# A nanobody against alkylmercury lyase

The starting design is a 122-residue nanobody (VHH) set against alkylmercury lyase from Mycobacteriaceae. Its CDR3 loop lies across the target's strands and reaches the N-terminal segment, while CDR1 and CDR2 meet a neighboring helix. All structures and outcomes here come from computational prediction, and real binding may differ.

Target sequence: MADQFANAPESPATAAQQLPPTIRELHRAVLRRFLDHGRCHRDDLRKTANALGVELDDALYRLESDDLVHTAADGHIEVAYPFSGRPTTHIVHLTGHPPVAAMCAIDALGIPLMSGSDGVIYSADPVSQTRIQIQRHGSDWIWQPASAVVVISRTDCCGTLANTACESITFHTTAQDAQAHLDSHPELRGVILGQADAIAVAASVFGSLLAADQTTSPD

Starting nanobody: QVQLQESGGGLVQPGGSLRLSCSASGSIFSLYSMGWYRQALGKQRELVANINTGGGTDYIDSVKGRFTISRDNAKNMVYLQMNSLKPEDTAVYFCNALRINPRNIFDFEEYWGQGTQVTVSS

Computed backbone of the complex, before any changes:
Amino acid sequence: MADQFANAPESPATAAQQLPPTIRELHRAVLRRFLDHGRCHRDDLRKTANALGVELDDALYRLESDDLVHTAADGHIEVAYPFSGRPTTHIVHLTGHPPVAAMCAIDALGIPLMSGSDGVIYSADPVSQTRIQIQRHGSDWIWQPASAVVVISRTDCCGTLANTACESITFHTTAQDAQAHLDSHPELRGVILGQADAIAVAASVFGSLLAADQTTSPD
Amino acid sequence: QVQLQESGGGLVQPGGSLRLSCSASGSIFSLYSMGWYRQALGKQRELVANINTGGGTDYIDSVKGRFTISRDNAKNMVYLQMNSLKPEDTAVYFCNALRINPRNIFDFEEYWGQGTQVTVSS
């Protein structure tokens, strides 16, 4: 079948791997600003950009064209996957860090995995508004309710990941609720992920974003 | 293209046991997360148990401690051992295979078996 995703952006981990090294370090600096302060403004990046020898506007333009970072007109970073600079229904509170907003359900799971930190995710089922809370402690995850699942869904429309993915990746209180949601929206093509699969997907998309590059320099 | 075939369904008394099997063909089995869903008459299909590519498992609460999902990648098989069966477990059970492309998570593949009937009746 012809892949309707030919123009869709690649996952953040894949896109980040293709960045020039200095742009990649600026990307990590954006993500660290969100971890440490819960927000980022382009002016916060000026010293880092100077030290890296990159023009900040050019670097942010590249990050936006790869759908990794989106800057608002007033200079605030409004998207830096997995983080949102705008309020969302997904709040992640890592131990020792300020609360941050996540773009969508997989992003919320990705933040503790990317940072290597324990924490709590606060979210809700978008249909029932039932609260969903997920705690991470080491390799252990406790989902409340224990029946909660994730839906990944898509439509035929093309756009940036920020415009098409965030409402299409959701927590649901049960697999039955998730299936009912998909059945009531025949325009969506979706799958239901159990908790272990959702965590594995989040790790693959976000887990390596803050990892330092390892260079092998033959002598 | 994956083809899935379930077997092992039947009629059992409450408290009894059944072992469902699902054979897979057509693609590299080890790349797929495997699951069992069930659909009782007049109800939505629901996830029962799932086992990912790394062997991690998930169960719905009503079957925890009674059902065990396992996989044998060498034989391209997934199993559901069902113990302490209750009338509420009566349903058609479907095998499911799911692969998500890590480069683009909206590029996913999902396949279903034809289902096998499990009936728990006194």

Numbering runs sequentially along each chain and follows no antibody scheme. Each candidate is built from and compared with the parent sequence, meaning the best design so far.

## The target's strands and adjoining helix

The first candidate combines F108L and E110S in CDR3. The binder's Phe108 rests against target Ile152, Arg154, Gly190 and Val191, and its Glu110 also touches Val191. The pair is far inferior by the score, with no reliable placement on the target. Both side chains shrink, which may leave the strands poorly covered, but their effects cannot be separated.

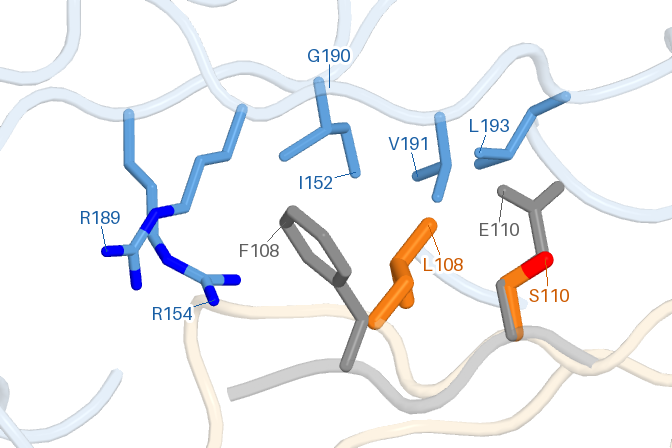
F108L and E110S overlaid on the parent's pose near target Ile152, Arg154 and Val191, with old side chains gray, new ones orange and target residues blue. These views use one predicted model apiece and draw its polar contacts as dashes; some don't hold up in repeat predictions, and the text doesn't count them.

N50L replaces a CDR2 asparagine that hydrogen-bonds to target Asp197. By the score it is far inferior, and the complex becomes uncertain. Leucine is similar in size but cannot donate that bond, so it probably leaves a carboxylate unpartnered against a nonpolar group.

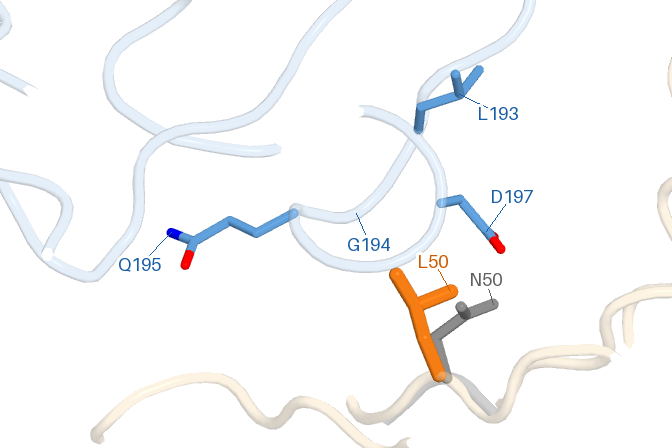
N50L overlaid on the parent's pose near target Leu193, Gln195 and Asp197.

Next come N50K, N52M, L98M and D107K together. Besides Asn50's bond, these affect the binder's Asn52, which grazes target Ala196 and Asp197, its Leu98, which lies on target Val191, and its Asp107, which sits near the like-charged target Asp3. The candidate is far inferior by the score and has no dependable pose. Lysines near aspartates look attractive, but charge pairing also needs suitable geometry, and any of the four substitutions could be responsible.

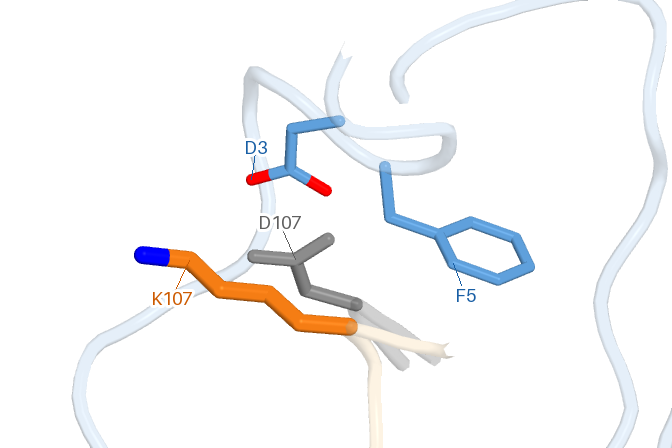
D107K beside target Asp3 and Phe5.

Another candidate carries N52L, G56K, R103D and I105W. The binder's Asn52 and Gly56 only brush the helix at target Ala196. Its Arg103 forms a salt bridge with target Glu10, bonds backbone to backbone with Ser11 and leans on Thr14, while its Ile105 contacts target Ile152 and Val201. The result is far inferior by the score, without a credible docking position. Charge repulsion from Glu10 and crowding by tryptophan are both plausible, though neither is isolated.

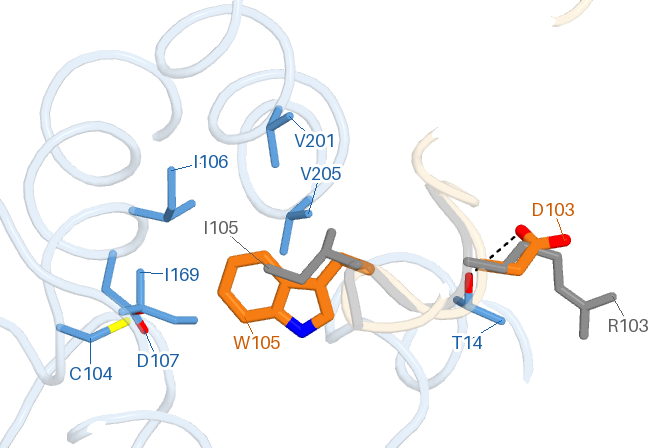
I105W and R103D among target Thr14, Ile169, Val201 and Val205.

## The middle of CDR3

F106L alters the binder's most extensively packed residue. Phe106 touches target Phe5, Ile152, Ser153, Arg154, Leu161, Ala165 and Ile169, and its backbone hydrogen-bonds to Arg154. The substitution is inferior by the score. Leucine keeps the backbone bond but packs only against Ala165, although the binder's Ile105 picks up target Ile106 and Ile169. The pocket seems to need more than hydrophobicity, probably the breadth of a ring.

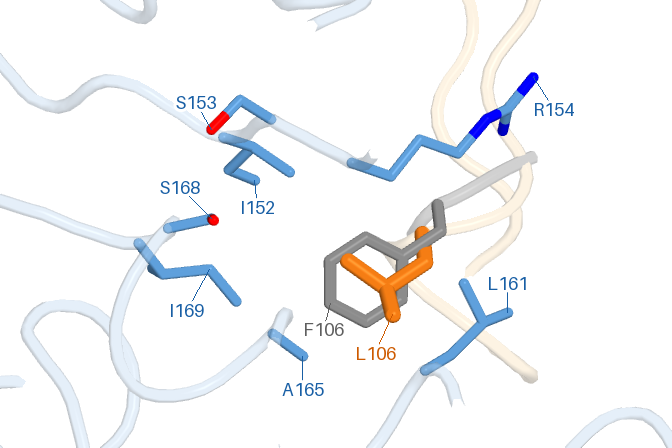
F106L among target Ile152, Arg154, Leu161, Ala165 and Ile169.

R103K exchanges one positive side chain for another at the binder position that meets target Glu10, Ser11 and Thr14. It is about level with the parent sequence by the score and is not kept. Lysine retains only the backbone bond to Ser11, which suggests that the salt bridge contributes little.

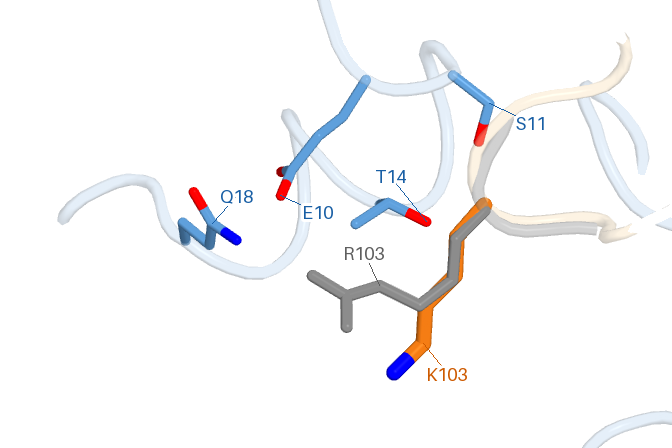
R103K beside target Glu10, Ser11 and Thr14.

I105G and D107P remove the binder side chain lying on target Ile152 and Val201 and the charge near target Asp3. Together they prove far inferior by the score, and no trustworthy pose emerges. Glycine loosens a backbone and proline constrains it, so either could distort the loop around the binder's Phe106.

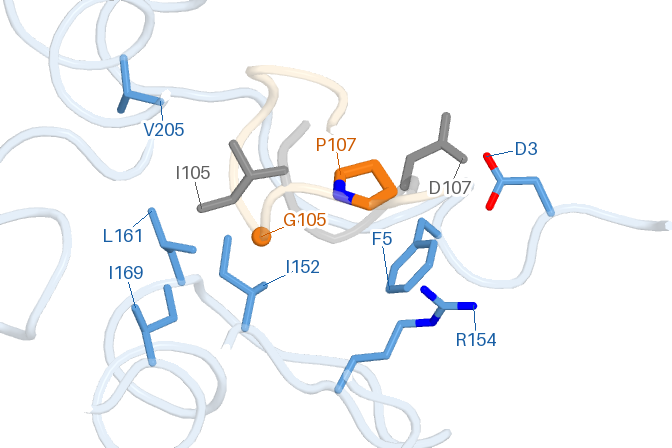
I105G and D107P overlaid on the parent's pose near target Asp3, Phe5 and Ile152.

## CDR2 and the aromatic residues of CDR3

The next candidate pairs D58A with F108Y. The binder's Asp58 nestles against target Gln195 and Ala196 and hydrogen-bonds to their backbone, while its Phe108 covers the strands around target Val191. The score marks this pair as far inferior, and its placement is unresolved. Alanine cannot make aspartate's bonds, and tyrosine brings a hydroxyl to a closely packed surface; either might matter.

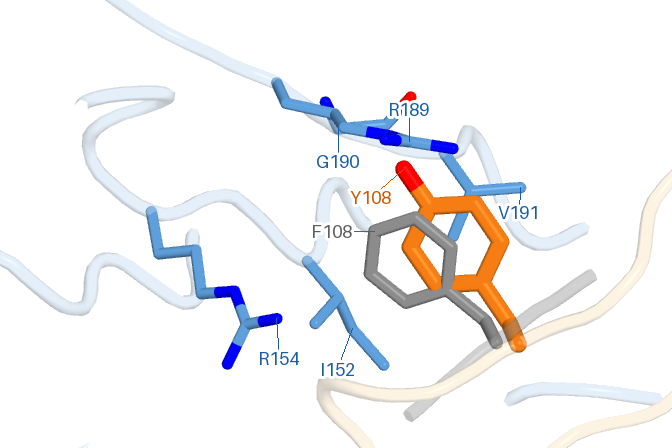
F108Y beside target Ile152, Arg154, Gly190 and Val191.

N52F puts a ring where the binder's asparagine makes only glancing contact with target Ala196 and Asp197. This substitution alone is far inferior by the score, leaving no convincing complex. A light contact need not mean spare room, and the rigid ring may be too bulky beside the helix.

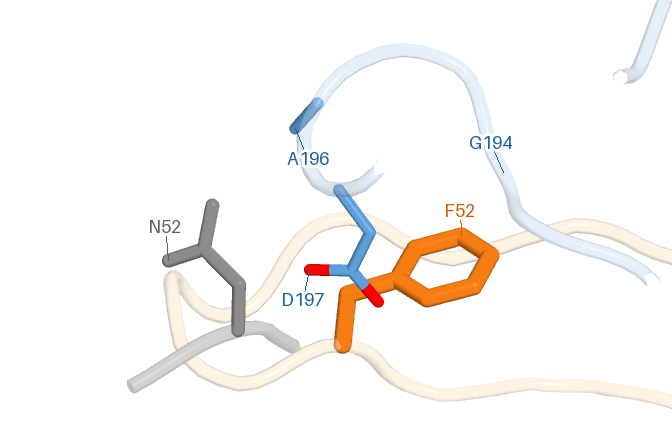
N52F beside target Gly194, Ala196 and Asp197.

F106D replaces the binder's ring in the pocket lined by target Ile152, Leu161 and Ile169. It is far inferior by the score, and the nanobody has no settled position. Aspartate probably pays twice, giving up the packing and bringing a charge into largely nonpolar surroundings.

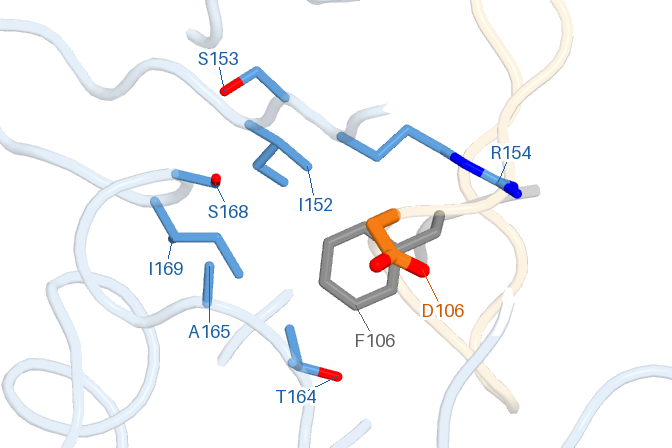
F106D among target Ile152, Arg154, Ala165 and Ile169.

## The base of CDR3 and the edge of CDR2

E110Q turns the binder's glutamate, which rests on target Val191, into an amide of nearly the same shape. The candidate is superior by the score and becomes the parent sequence. Gln110 keeps the Val191 contact, while target Phe5 now touches the binder's Asp107 instead of its Phe106. The contacts do not clearly explain the gain, though a neutral group may be easier to accommodate beside valine.

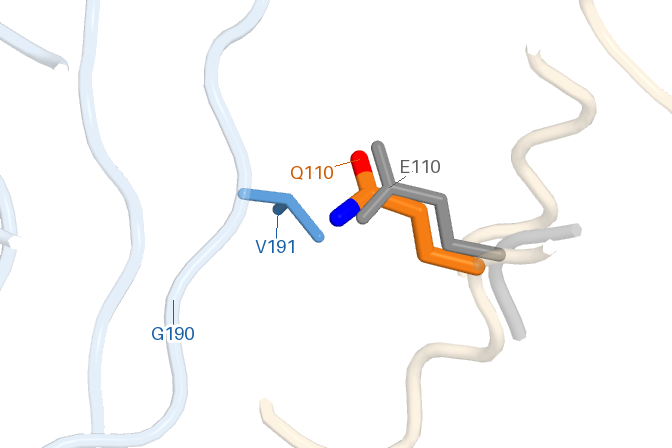
E110Q beside target Gly190 and Val191.

Y32F, G56S, D58Y and E109D arrive together. The binder's Tyr32 and Glu109 have no consistent target contact, and its Gly56 skims target Ala196. Its Asp58 lies against target Gly194, Gln195 and Ala196, bonding to the backbone of the last two. This set is superior by the score, and all four substitutions are carried forward.

Tyr58 now hydrogen-bonds to the backbone of target Ser147 and packs against Ser147, Val149 and Gly194. The other three positions engage the target as little as before, and the binder's Glu46 leaves target Gln176. Tyrosine's reach is a tempting explanation, but this candidate cannot assign the credit.

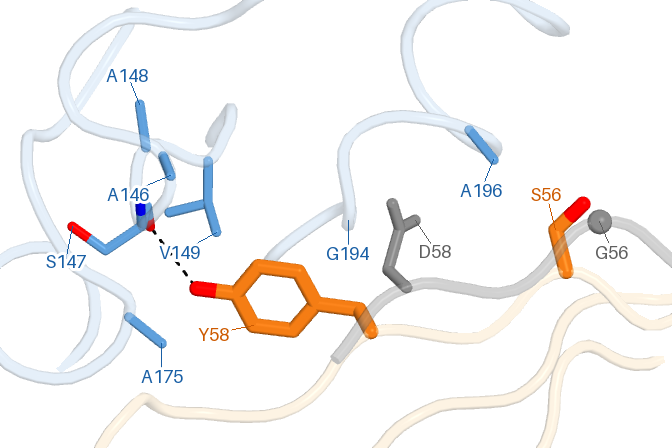
D58Y and G56S near target Ser147, Val149, Gly194 and Ala196.

## The CDR3 pocket and its neighbors

F106L is tried on this newer parent sequence, where the binder's Phe106 contacts target Ile152, Ser153, Arg154 and Ile169. Here it is far inferior by the score. Leucine keeps the backbone bond to Arg154 but packs against target Phe5 and Leu161 instead, and the binder's Arg103 gains a backbone bond to target Ser11. In both backgrounds leucine loses contact with Ile152 and Ile169, which likely accounts for the penalty.

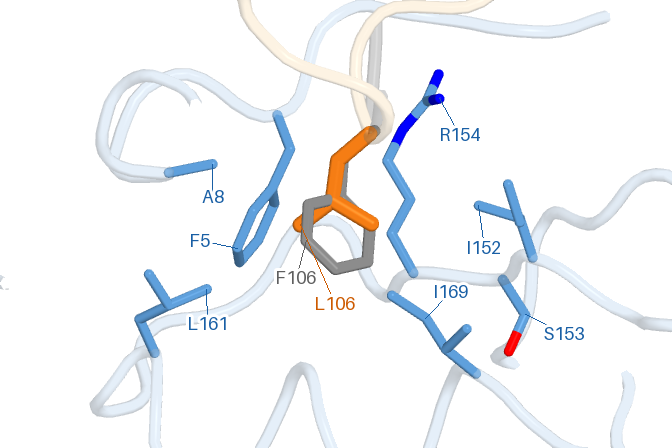
F106L among target Phe5, Ile152, Arg154, Leu161 and Ile169.

I100E, N104K, F106Q and F108W rework much of CDR3. The binder's Ile100 sits on target Leu193 and Val201, and its Asn104 lightly meets target Ala8 and Pro9. Its Phe106 fills the pocket, and its Phe108 spans target Ile152, Arg154 and Arg189 through Val191. The combination is far inferior by the score, with no reliable pose. Making two hydrophobic contacts polar is a likely cause, although no single substitution can be blamed.

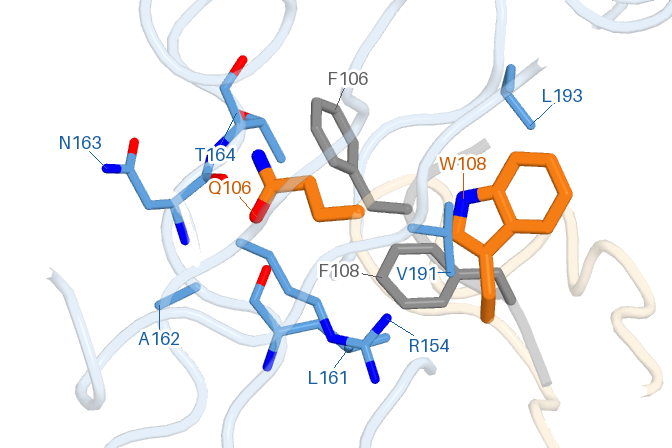
F108W and F106Q overlaid on the parent's pose near target Arg154, Leu161, Val191 and Leu193.

N52L and N104Q change two lightly engaged binder asparagines, one by target Ala196 and Asp197, the other by target Ala8 and Pro9. By the score this candidate is superior, and it becomes the parent sequence. Leu52 packs against Ala196, while Gln104 reaches target Phe5 and hydrogen-bonds to the backbone of Pro9. Leucine may fit where phenylalanine did not, and glutamine's extra methylene may close a gap, but their contributions are not separated.

The framework contacts shift too. The binder's Tyr37 replaces its Leu47 against target Ala175, and its Gln39 and Gln44 bond to target Gln176 and Thr174, respectively. Its Tyr58 lets go of target Ser147, so that contact appears dispensable.

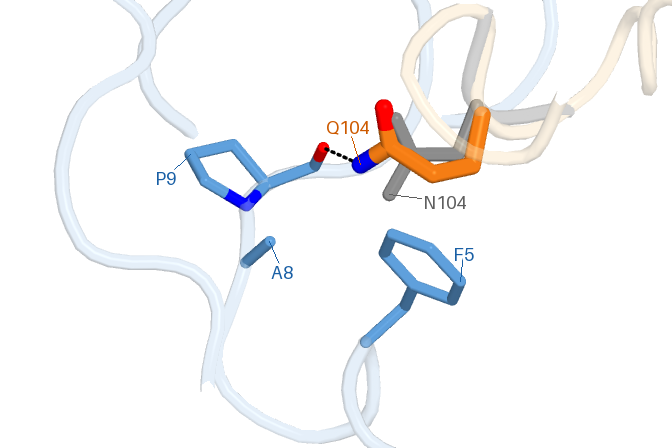
N104Q beside target Phe5, Ala8 and Pro9.

## The helix end and the pocket rim

Y58E replaces the binder's tyrosine, now resting on target Ala196, with an acid. The substitution is inferior by the score. Glu58 makes the kind of contacts aspartate once did, packing against target Gly194 through Ala196 and bonding to the backbone of Gln195 and Ala196, and the binder's Leu52 gains target Asp197. More contacts therefore do not guarantee a better design; the cost may lie in placing a negative charge near Asp197.

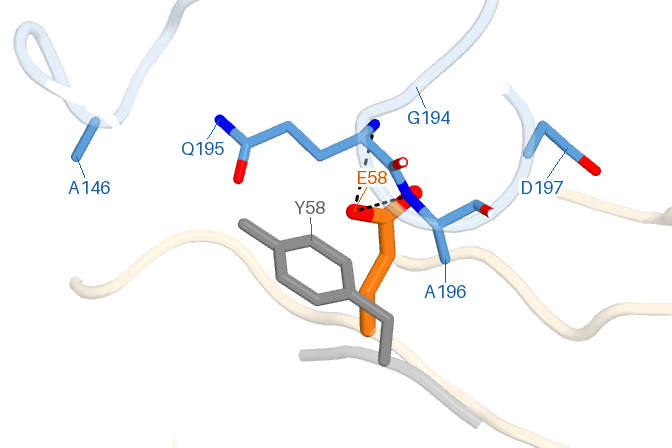
Y58E beside target Gly194, Gln195, Ala196 and Asp197.

F106Y adds a hydroxyl to the binder ring that now touches target Ile152, Ser153, Arg154, Leu161, Thr164 and Ile169. By the score it roughly ties, so the parent sequence stays. Tyrosine keeps the backbone bond and all the packing except Thr164, and adds a hydrogen bond to target Ser168. Meanwhile, the binder's Gln39 and Arg45 lose their bonds to target Gln176. The preserved ring probably explains the tolerance.

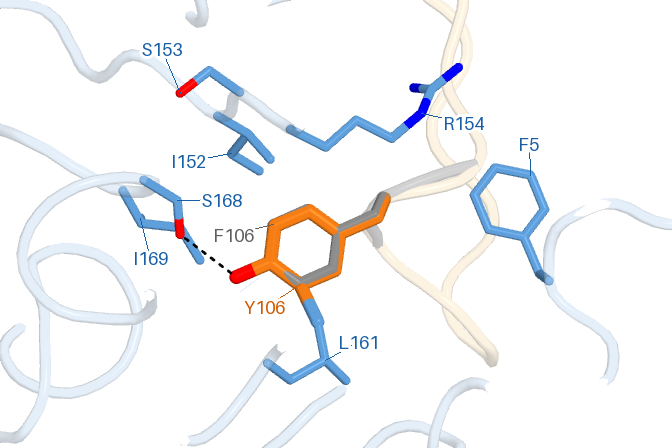
F106Y among target Ile152, Arg154, Leu161, Ser168 and Ile169.

## What the target wants from a binder

The best design carries Y32F, N52L, G56S, D58Y, N104Q, E109D and E110Q. It is far superior to the start by the score, and its interface is predicted with confidence.

Final nanobody: QVQLQESGGGLVQPGGSLRLSCSASGSIFSLFSMGWYRQALGKQRELVANILTGGSTYYIDSVKGRFTISRDNAKNMVYLQMNSLKPEDTAVYFCNALRINPRQIFDFDQYWGQGTQVTVSS

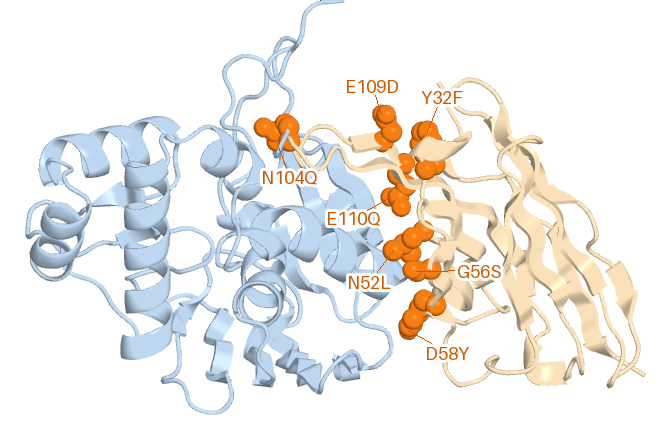
The whole final complex, with the target pale blue, the binder pale orange and side chains that differ from the start as orange spheres.

The predictions most clearly favor phenylalanine or tyrosine at binder position 106, in the pocket formed by target Ile152, Arg154, Leu161 and Ile169. The binder's Leu98, Ile100, Ile105 and Phe108 extend this hydrophobic interface across target Ile152, Val191, Leu193 and Val201, though they were changed only in combinations. Beside Val191, glutamine is favored over glutamate at binder position 110.

At the helix carrying target Ala196 and Asp197, the predictions favor tyrosine over glutamate at binder position 58, with leucine accepted at 52 and Ser33 bonding to Asp197. Along the target's N-terminal segment, the favored design uses backbone hydrogen bonds and the reach of the binder's Gln104, and either arginine or lysine appears adequate at 103.

The predictions argue against leucine at binder position 50, phenylalanine at 52, an acid at 58 in the final design, and any small, charged or nonaromatic replacement for the ring at 106.